How does a binder grip a surface that mixes greasy side chains with charges of both signs? At this site, strands offer valine, isoleucine and leucine, while loops present a glutamate next to an arginine, a tyrosine and exposed backbone. Covering the nonpolar parts risks depriving the polar ones of water.

The target is a secretion system C-terminal sorting domain-containing protein from a Flavobacteriales bacterium: MDSSEIDLRISPNPANDYINVEVDFKSQPSEIVLISERGYIYFKKDISSIRSSQEFTVDISTVPAGKYLVTVVNGKTYTTPQKLVVVR

The starting binder is a nanobody: DVQLVESGGGVVQPGGSLRLSCVASGYNIKIVLAGWYRQAPGKEREKVAHISRFDPPTYADSAKGRFTISRDESKNTVYLQMNSLRPEDTAAYYCRAFILPSLRYYWGQGTLVTVSS

Here is the predicted structure of the unmutated complex.
């Protein structure tokens, strides 16, 4: 099977106002999303301008404290969701 | 194109058991969150059970101790094991799942459960 999966690494966890993200992309464009355990998307950001393997910072200061799944998607592919705990 | 298909409904006597299945089909998809809902005639649809990736599954009070939600990641399938069924469990049962990469909830078409003597 052609691998459309993208690896995703996040720190810190727990996080407060930001996360550092490293994603190994295979296709474009991409969005990073934070999904609550109820399926509500508190945060979406277009990351299509970010180069593969480049670490970048995402400002999550508007995201309520709680538990989230973090994934990168591009319509046809997705990274394995990573658990993130946001603390306030 | 993503579809959720429920199966396993039927007619059962009080005290009986049924196992419902909800299979998600589509190219390169993953169920992230899922739940089972039910709607009896003339009633509003109500949540019965929910499974996430963080906490243990949760259940409506009417289902606790009798129903168990589970999933099989390799089959993109969610289950509802229903034991000690009662006439008031009679309803159409619906699967609802949040799917990647579409970032949407989908509903199944429903499967009918009838509990009568």
């Amino acid at each position: 099977m052609d691998s459309s999966e993208i690896d995703l690494r996040i720190s810190p966890n727990p996080a407060n106002d930001y996360i550092n993200v490293e994603v190994d992309f295979k296709s474009q464009p991409s969005e990073i999303v934070l999904i609550s355990e109820r399926g509500y998307i508190y945060f979406k950001k277009d990351i299509s301008s970010i180069r593969s393997s480049q670490e970048f910072t995402v400002d999550i200061s508007t995201v309520p404290a709680g538990k989230y799944l973090v994934t990168v998607v591009n319509g046809k592919t997705y990274t394995t969701p990573q658990k993130l705990v946001v603390v306030r | 194109d993503v579809q959720l298909v429920e199966s396993g409904g039927g007619v059962v006597q009080p005290g009986g058991s049924l196992r419902l299945s909800c299979v998600a089909s589509g190219y390169n998809i993953k169920i992230v969150l899922a739940g089972w809902y039910r709607q009896a005639p003339g009633k509003e649809r109500e949540k019965v059970a929910h499974i996430s990736r963080f906490d243990p599954p949760t259940y409506a009070d009417s289902a606790k101790g009798r129903f168990t939600i589970s999933r099989d990641e390799s089959k993109n399938t969610v289950y509802l094991q229903m034991n000690s069924l009662r006439p008031e469990d009679t309803a159409a049962y619906y699967c609802r799942a949040f799917i990647l990469p579409s970032l949407r909830y989908y509903w199944g078409q429903g499967t009918l459960v009838t509990v009568s003597s």

Numbering runs sequentially along each chain, without an antibody numbering scheme. All structures and effects here are computed predictions, and real binding may differ.

What's the binding verdict on Leu33→Tyr, where the binder's CDR1 leucine rests against target Glu37 and Arg38?

Result: Indifferent, with no real change predicted. Tyrosine hydrogen-bonds to the backbone of target Ser36 and reaches Gly39 and Leu69, but binder His50 loses its bond to target Glu37. Gains and losses may cancel.

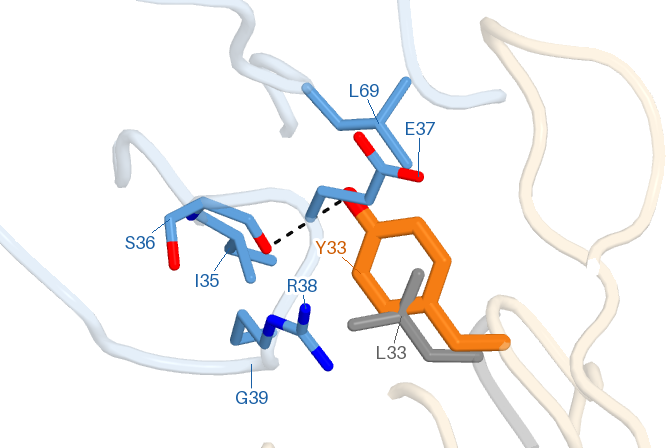
Leu33→Tyr beside target Ser36, Glu37 and Arg38, with the old side chain gray, the new one orange and the target blue. These views use one predicted model apiece and draw its polar contacts as dashes; some don't hold up in repeat predictions, and the text doesn't count them.

What follows for target engagement from Leu33→Asn/Leu100→Thr, replacing that leucine and a CDR3 leucine touching target Thr71, Tyr78 and Pro81?

Result: Much weaker engagement is predicted, and the model cannot place the binder reliably. Losing nonpolar surface is a plausible cause, though neither substitution is isolated.

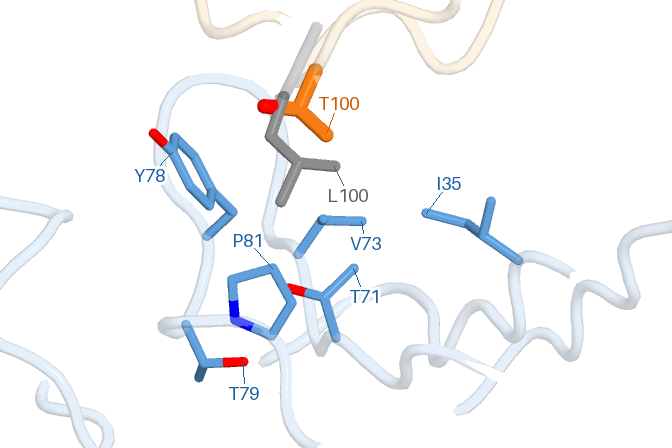
Leu100→Thr near target Thr71, Tyr78 and Pro81.

Does Ile29→Met/Pro101→Gly gain or lose affinity? In CDR1, Ile29 grazes target Tyr78; in CDR3, Pro101 lies against target Val73, Gly75, Lys76 and Tyr78.

Result: It loses predicted affinity. Methionine reaches target Lys76, but glycine keeps only faint contacts, and the His50 bond disappears. Removing proline may also loosen the loop, though either substitution could be responsible.

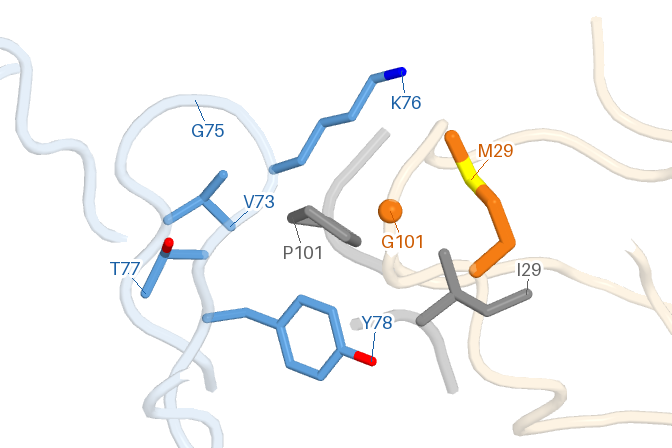
Ile29→Met/Pro101→Gly near target Val73, Lys76 and Tyr78.

Does Arg53→Leu/Phe54→Lys leave binding unchanged? Both CDR2 residues contact target Leu69 and Lys83, and Phe54 also meets Lys67 and Tyr68.

Result: Yes, essentially, in the prediction. Both replacements still cover target Leu69, leucine adds Pro81, and binder Asp55 gains a salt bridge to target Lys83, perhaps offsetting the lost ring.

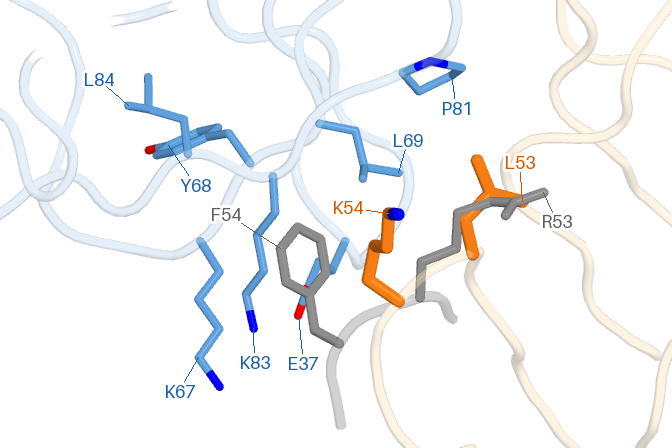
Arg53→Leu/Phe54→Lys near target Leu69, Pro81 and Lys83.

What's the verdict on Leu33→Met, again at the leucine facing target Glu37 and Arg38?

Result: No real change is expected. Methionine keeps both contacts and adds target Gly39, suggesting that several largely nonpolar shapes fit here.

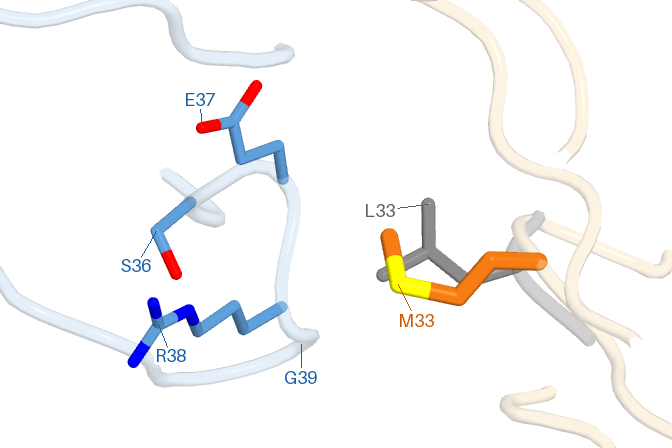
Leu33→Met beside target Glu37, Arg38 and Gly39.

How does engagement respond to Ile29→Ala, trimming a side chain that only brushes target Tyr78?

Result: Probably stronger engagement, and this candidate becomes the running best. Alanine is just as peripheral, but neighboring Asn28 now packs against target Tyr78 and bonds to it through the backbone. Less bulk may let CDR1 settle closer.

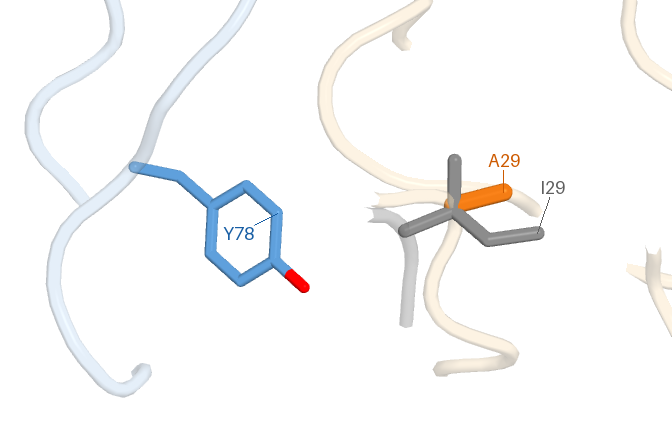
Ile29→Ala near target Tyr78.

Does Phe98→Trp gain or lose affinity, given that this CDR3 ring covers target Ile35, Gly39 and Ile41?

Result: It gains predicted affinity and joins Ala29 in the running best. Tryptophan leaves target Ile41 but keeps the other contacts and hydrogen-bonds to the Gly39 backbone. The backbones of binder Phe54 and Asp55 also gain bonds to target Glu37, so the benefit may come from how the whole interface settles.

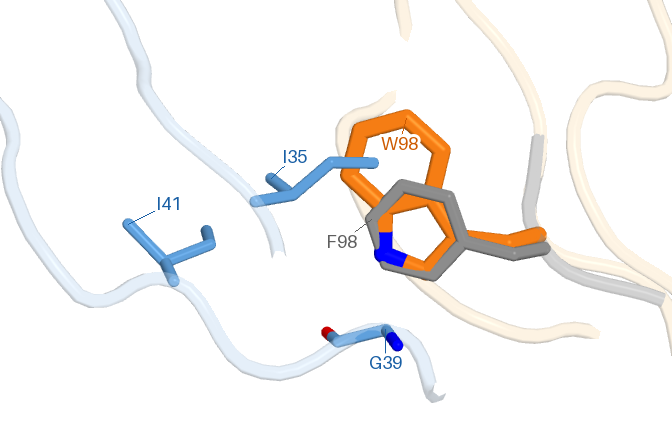
Phe98→Trp near target Ile35, Gly39 and Ile41.

Does Ser52→Lys/Trp98→Tyr leave binding unchanged? Ser52, in CDR2, hydrogen-bonds to target Glu37, while Trp98 holds target Ile35 and Gly39.

Result: No, predicted binding goes down. Lysine touches the glutamate without forming a salt bridge, and the hydrogen bonds from binder positions 50, 52 and 98 vanish. The blame cannot be divided between the substitutions.

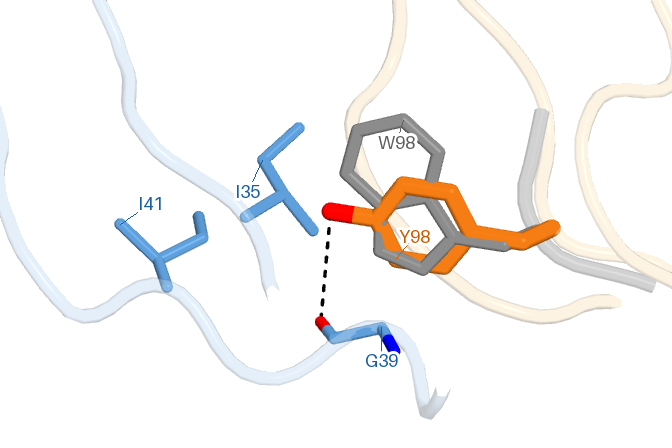
Trp98→Tyr near target Ile35 and Gly39.

What's the verdict on Trp98→Leu, replacing the ring that covers target Ile35 and bonds to Gly39?

Result: Indifferent, by prediction, so tryptophan stays. Leucine keeps only target Ile35, while binder Leu100 and Leu103 regain target Thr71 and Ile41, respectively. That repacking may compensate, and the Gly39 bond appears dispensable.

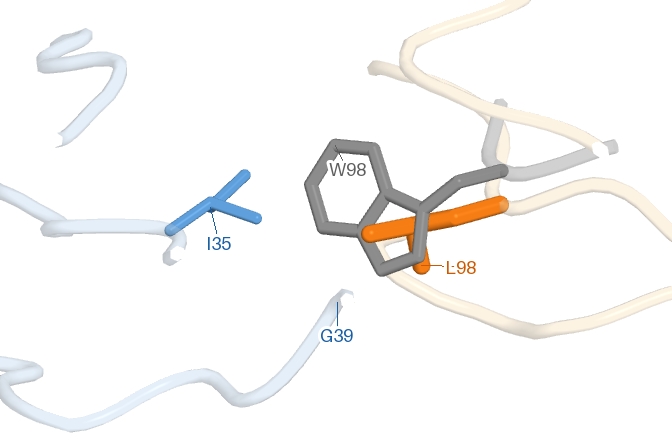
Trp98→Leu near target Ile35 and Gly39.

What does Leu100→Met mean for engagement, with the leucine now seated against target Tyr78 and Pro81?

Result: Probably weaker engagement. Methionine keeps both partners and adds target Thr71, so the contacts do not explain the decline. Its more flexible chain may cost more to hold still.

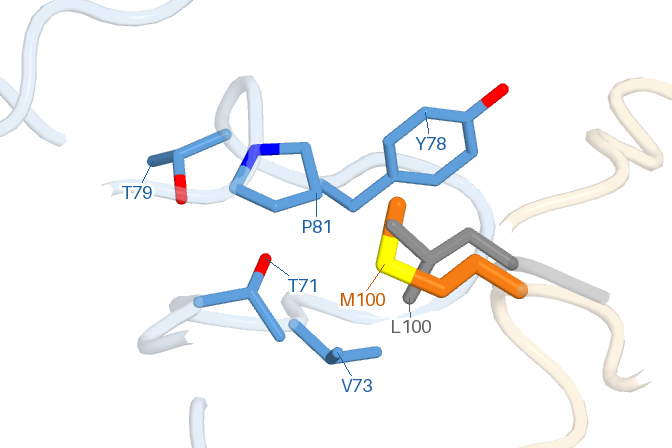
Leu100→Met near target Thr71, Tyr78 and Pro81.

Does Leu100→Phe, at the same spot beside target Tyr78 and Pro81, gain or lose affinity?

Result: It loses a great deal of predicted affinity, and no dependable binding arrangement emerges. The ring may be too bulky; together with methionine, this suggests that shape matters beyond greasiness.

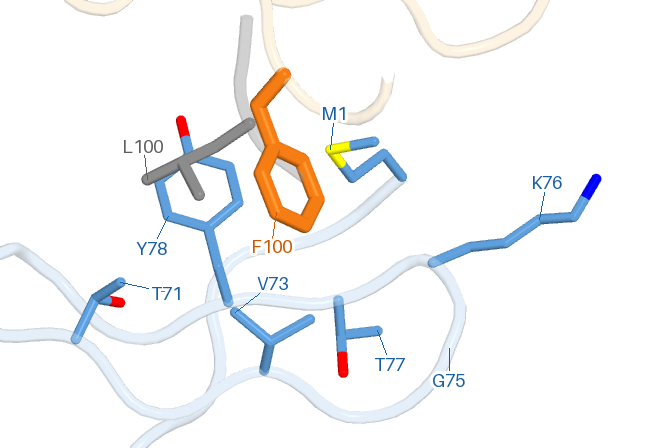
Leu100→Phe near target Thr71, Val73 and Tyr78.

Does Pro101→Phe leave binding unchanged, where proline nestles against target Gly75, Lys76 and Tyr78?

Result: No, predicted binding falls sharply, and the binder's placement becomes uncertain. Phenylalanine may crowd the target loop or remove a backbone constraint that shapes CDR3.

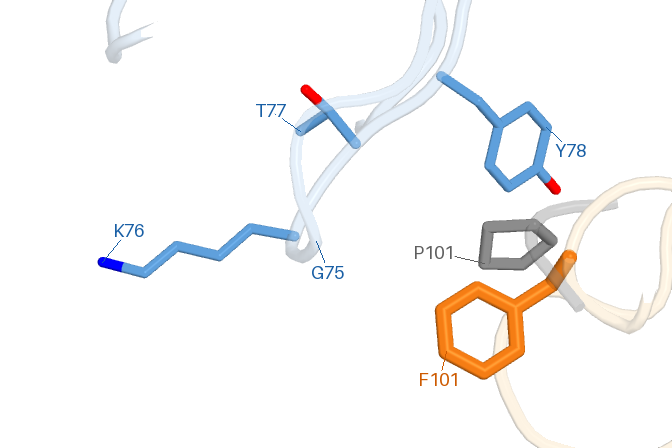
Pro101→Phe near target Gly75, Lys76 and Tyr78.

What's the verdict on His50→Tyr, at a CDR2 histidine that bonds to the backbone of target Glu37 and touches Arg38?

Result: No real change is predicted. Tyrosine preserves the backbone bond, which may be enough even though binder Ser52 and Phe54 lose their bonds to target Glu37.

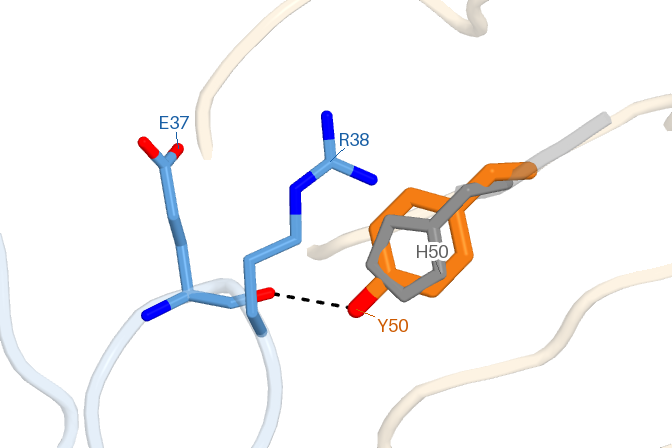
His50→Tyr beside target Glu37 and Arg38.

What happens to engagement with Lys30→Ser/Arg53→Ser? Lys30, in CDR1, leans on target Tyr78; Arg53 touches target Leu69 and bonds through its backbone to Glu37 and Lys83.

Result: Probably weaker engagement. The serines still touch target Tyr78 and Leu69, but binder positions 52 through 55 lose their hydrogen bonds to target Glu37. That loss could explain the pair's decline.

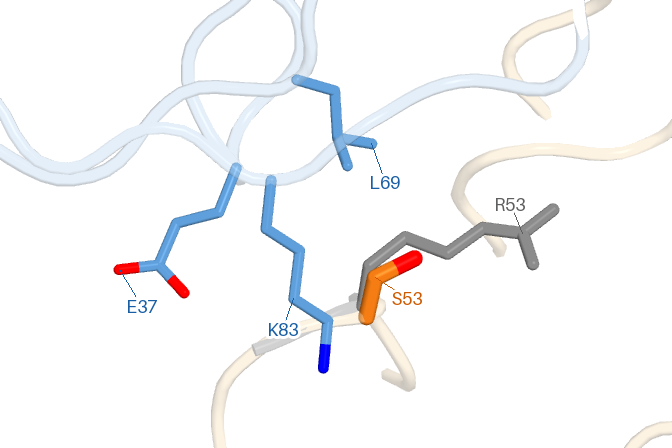
Arg53→Ser near target Glu37, Leu69 and Lys83.

Does Arg53→Phe/Tyr105→Gln gain or lose affinity? Arg53 contacts target Glu37, Leu69 and Lys83, while Tyr105, in CDR3, lies against target Arg38 and bonds to its backbone.

Result: It loses heavily in predicted affinity. Phenylalanine keeps only target Leu69, glutamine bonds to the Gly39 backbone instead, and binder Leu33 also leaves target Arg38. A looser hold on this loop is a likely cause, attributable only to the pair.

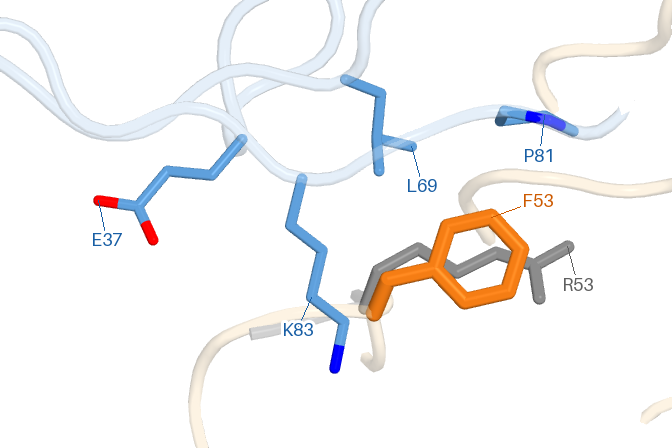
Arg53→Phe near target Glu37, Leu69 and Lys83.

Does Ser52→Glu leave binding unchanged, given the serine's hydrogen bond to target Glu37?

Result: No, binding is expected to go down. The bond gives way to neighboring negative charges, and binder Asp55 loses its backbone bond to the same glutamate. Repulsion, perhaps with crowding, is the likely reason.

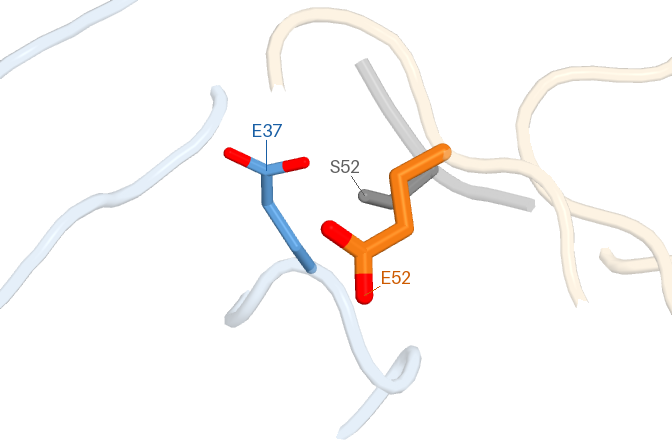
Ser52→Glu beside target Glu37.

What's the verdict on Ser52→Gly/Arg53→Tyr, where both old residues bond to target Glu37 and the arginine also contacts Leu69 and Lys83?

Result: Favorable, with stronger binding predicted, and both substitutions enter the running best. Glycine hardly contacts target Glu37, while tyrosine keeps the backbone bond to it and spans Leu69 and Pro81. Extra room and broader packing may both help, but neither substitution is tested alone.

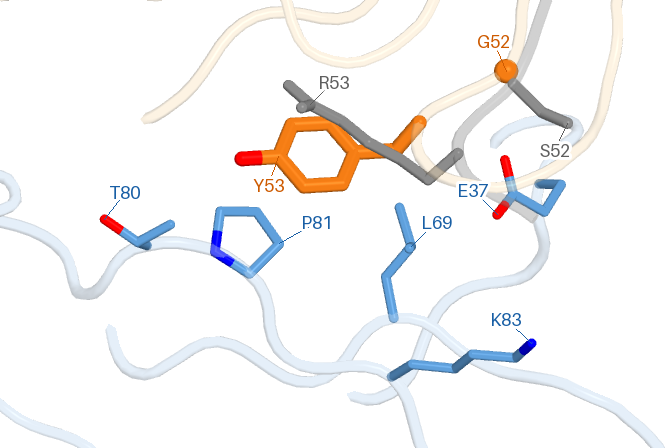
Ser52→Gly/Arg53→Tyr near target Glu37, Leu69 and Pro81.

How does engagement fare with Asn28→Thr, at a CDR1 residue that hydrogen-bonds to target Lys76 and Tyr78 and rests against the tyrosine?

Result: Probably no change, so asparagine stays. Threonine keeps both bonds, which may be what counts, and trades packing against target Tyr78 for Ser4.

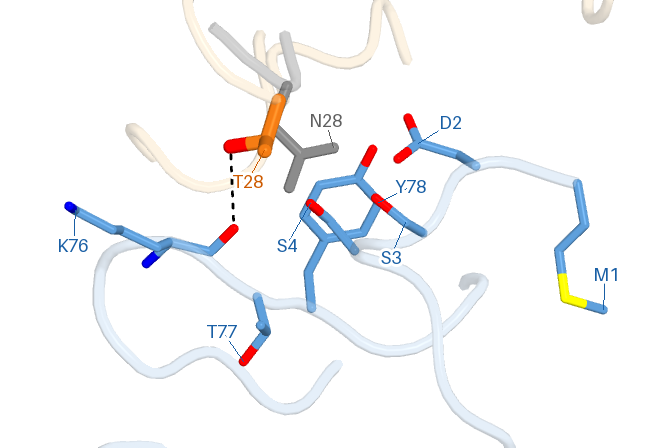
Asn28→Thr near target Ser4, Lys76 and Tyr78.

The best design overall carries Ile29→Ala/Ser52→Gly/Arg53→Tyr/Phe98→Trp. It is predicted to bind far better than the start, with a confidently modelled interface: DVQLVESGGGVVQPGGSLRLSCVASGYNAKIVLAGWYRQAPGKEREKVAHIGYFDPPTYADSAKGRFTISRDESKNTVYLQMNSLRPEDTAAYYCRAWILPSLRYYWGQGTLVTVSS

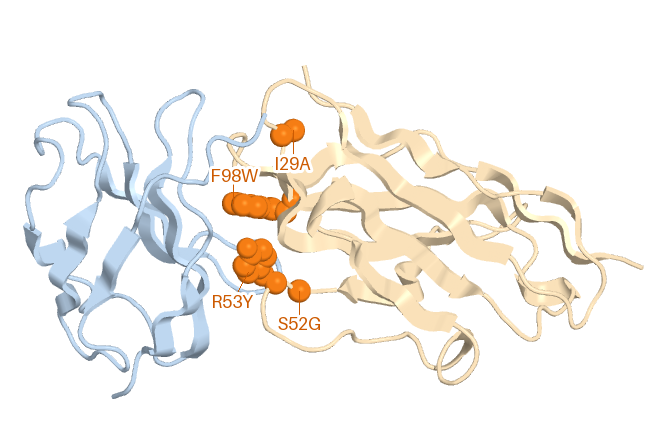
The final complex, with the target pale blue, the binder pale orange and the substituted side chains as orange spheres.

What, then, does this target want? Around target Tyr78 and Pro81, the predictions favor leucine at binder position 100 and proline at 101, with a small residue at 29 and a hydrogen-bonding one at 28. Target Ile35 suits tryptophan or leucine at binder 98, while binder Leu103 covers target Val33 and Val73.

The target loop from Glu37 to Gly39 is held by hydrogen bonds from binder His50, Tyr105 and the CDR2 backbone, with a tolerant, largely nonpolar contact at binder 33. Glycine at binder 52 paired with tyrosine at 53 is favored beside target Glu37 and Leu69.

The predictions argue against phenylalanine at binder 100 or 101, methionine at 100 and glutamate at 52, and against assuming that an added contact means tighter binding.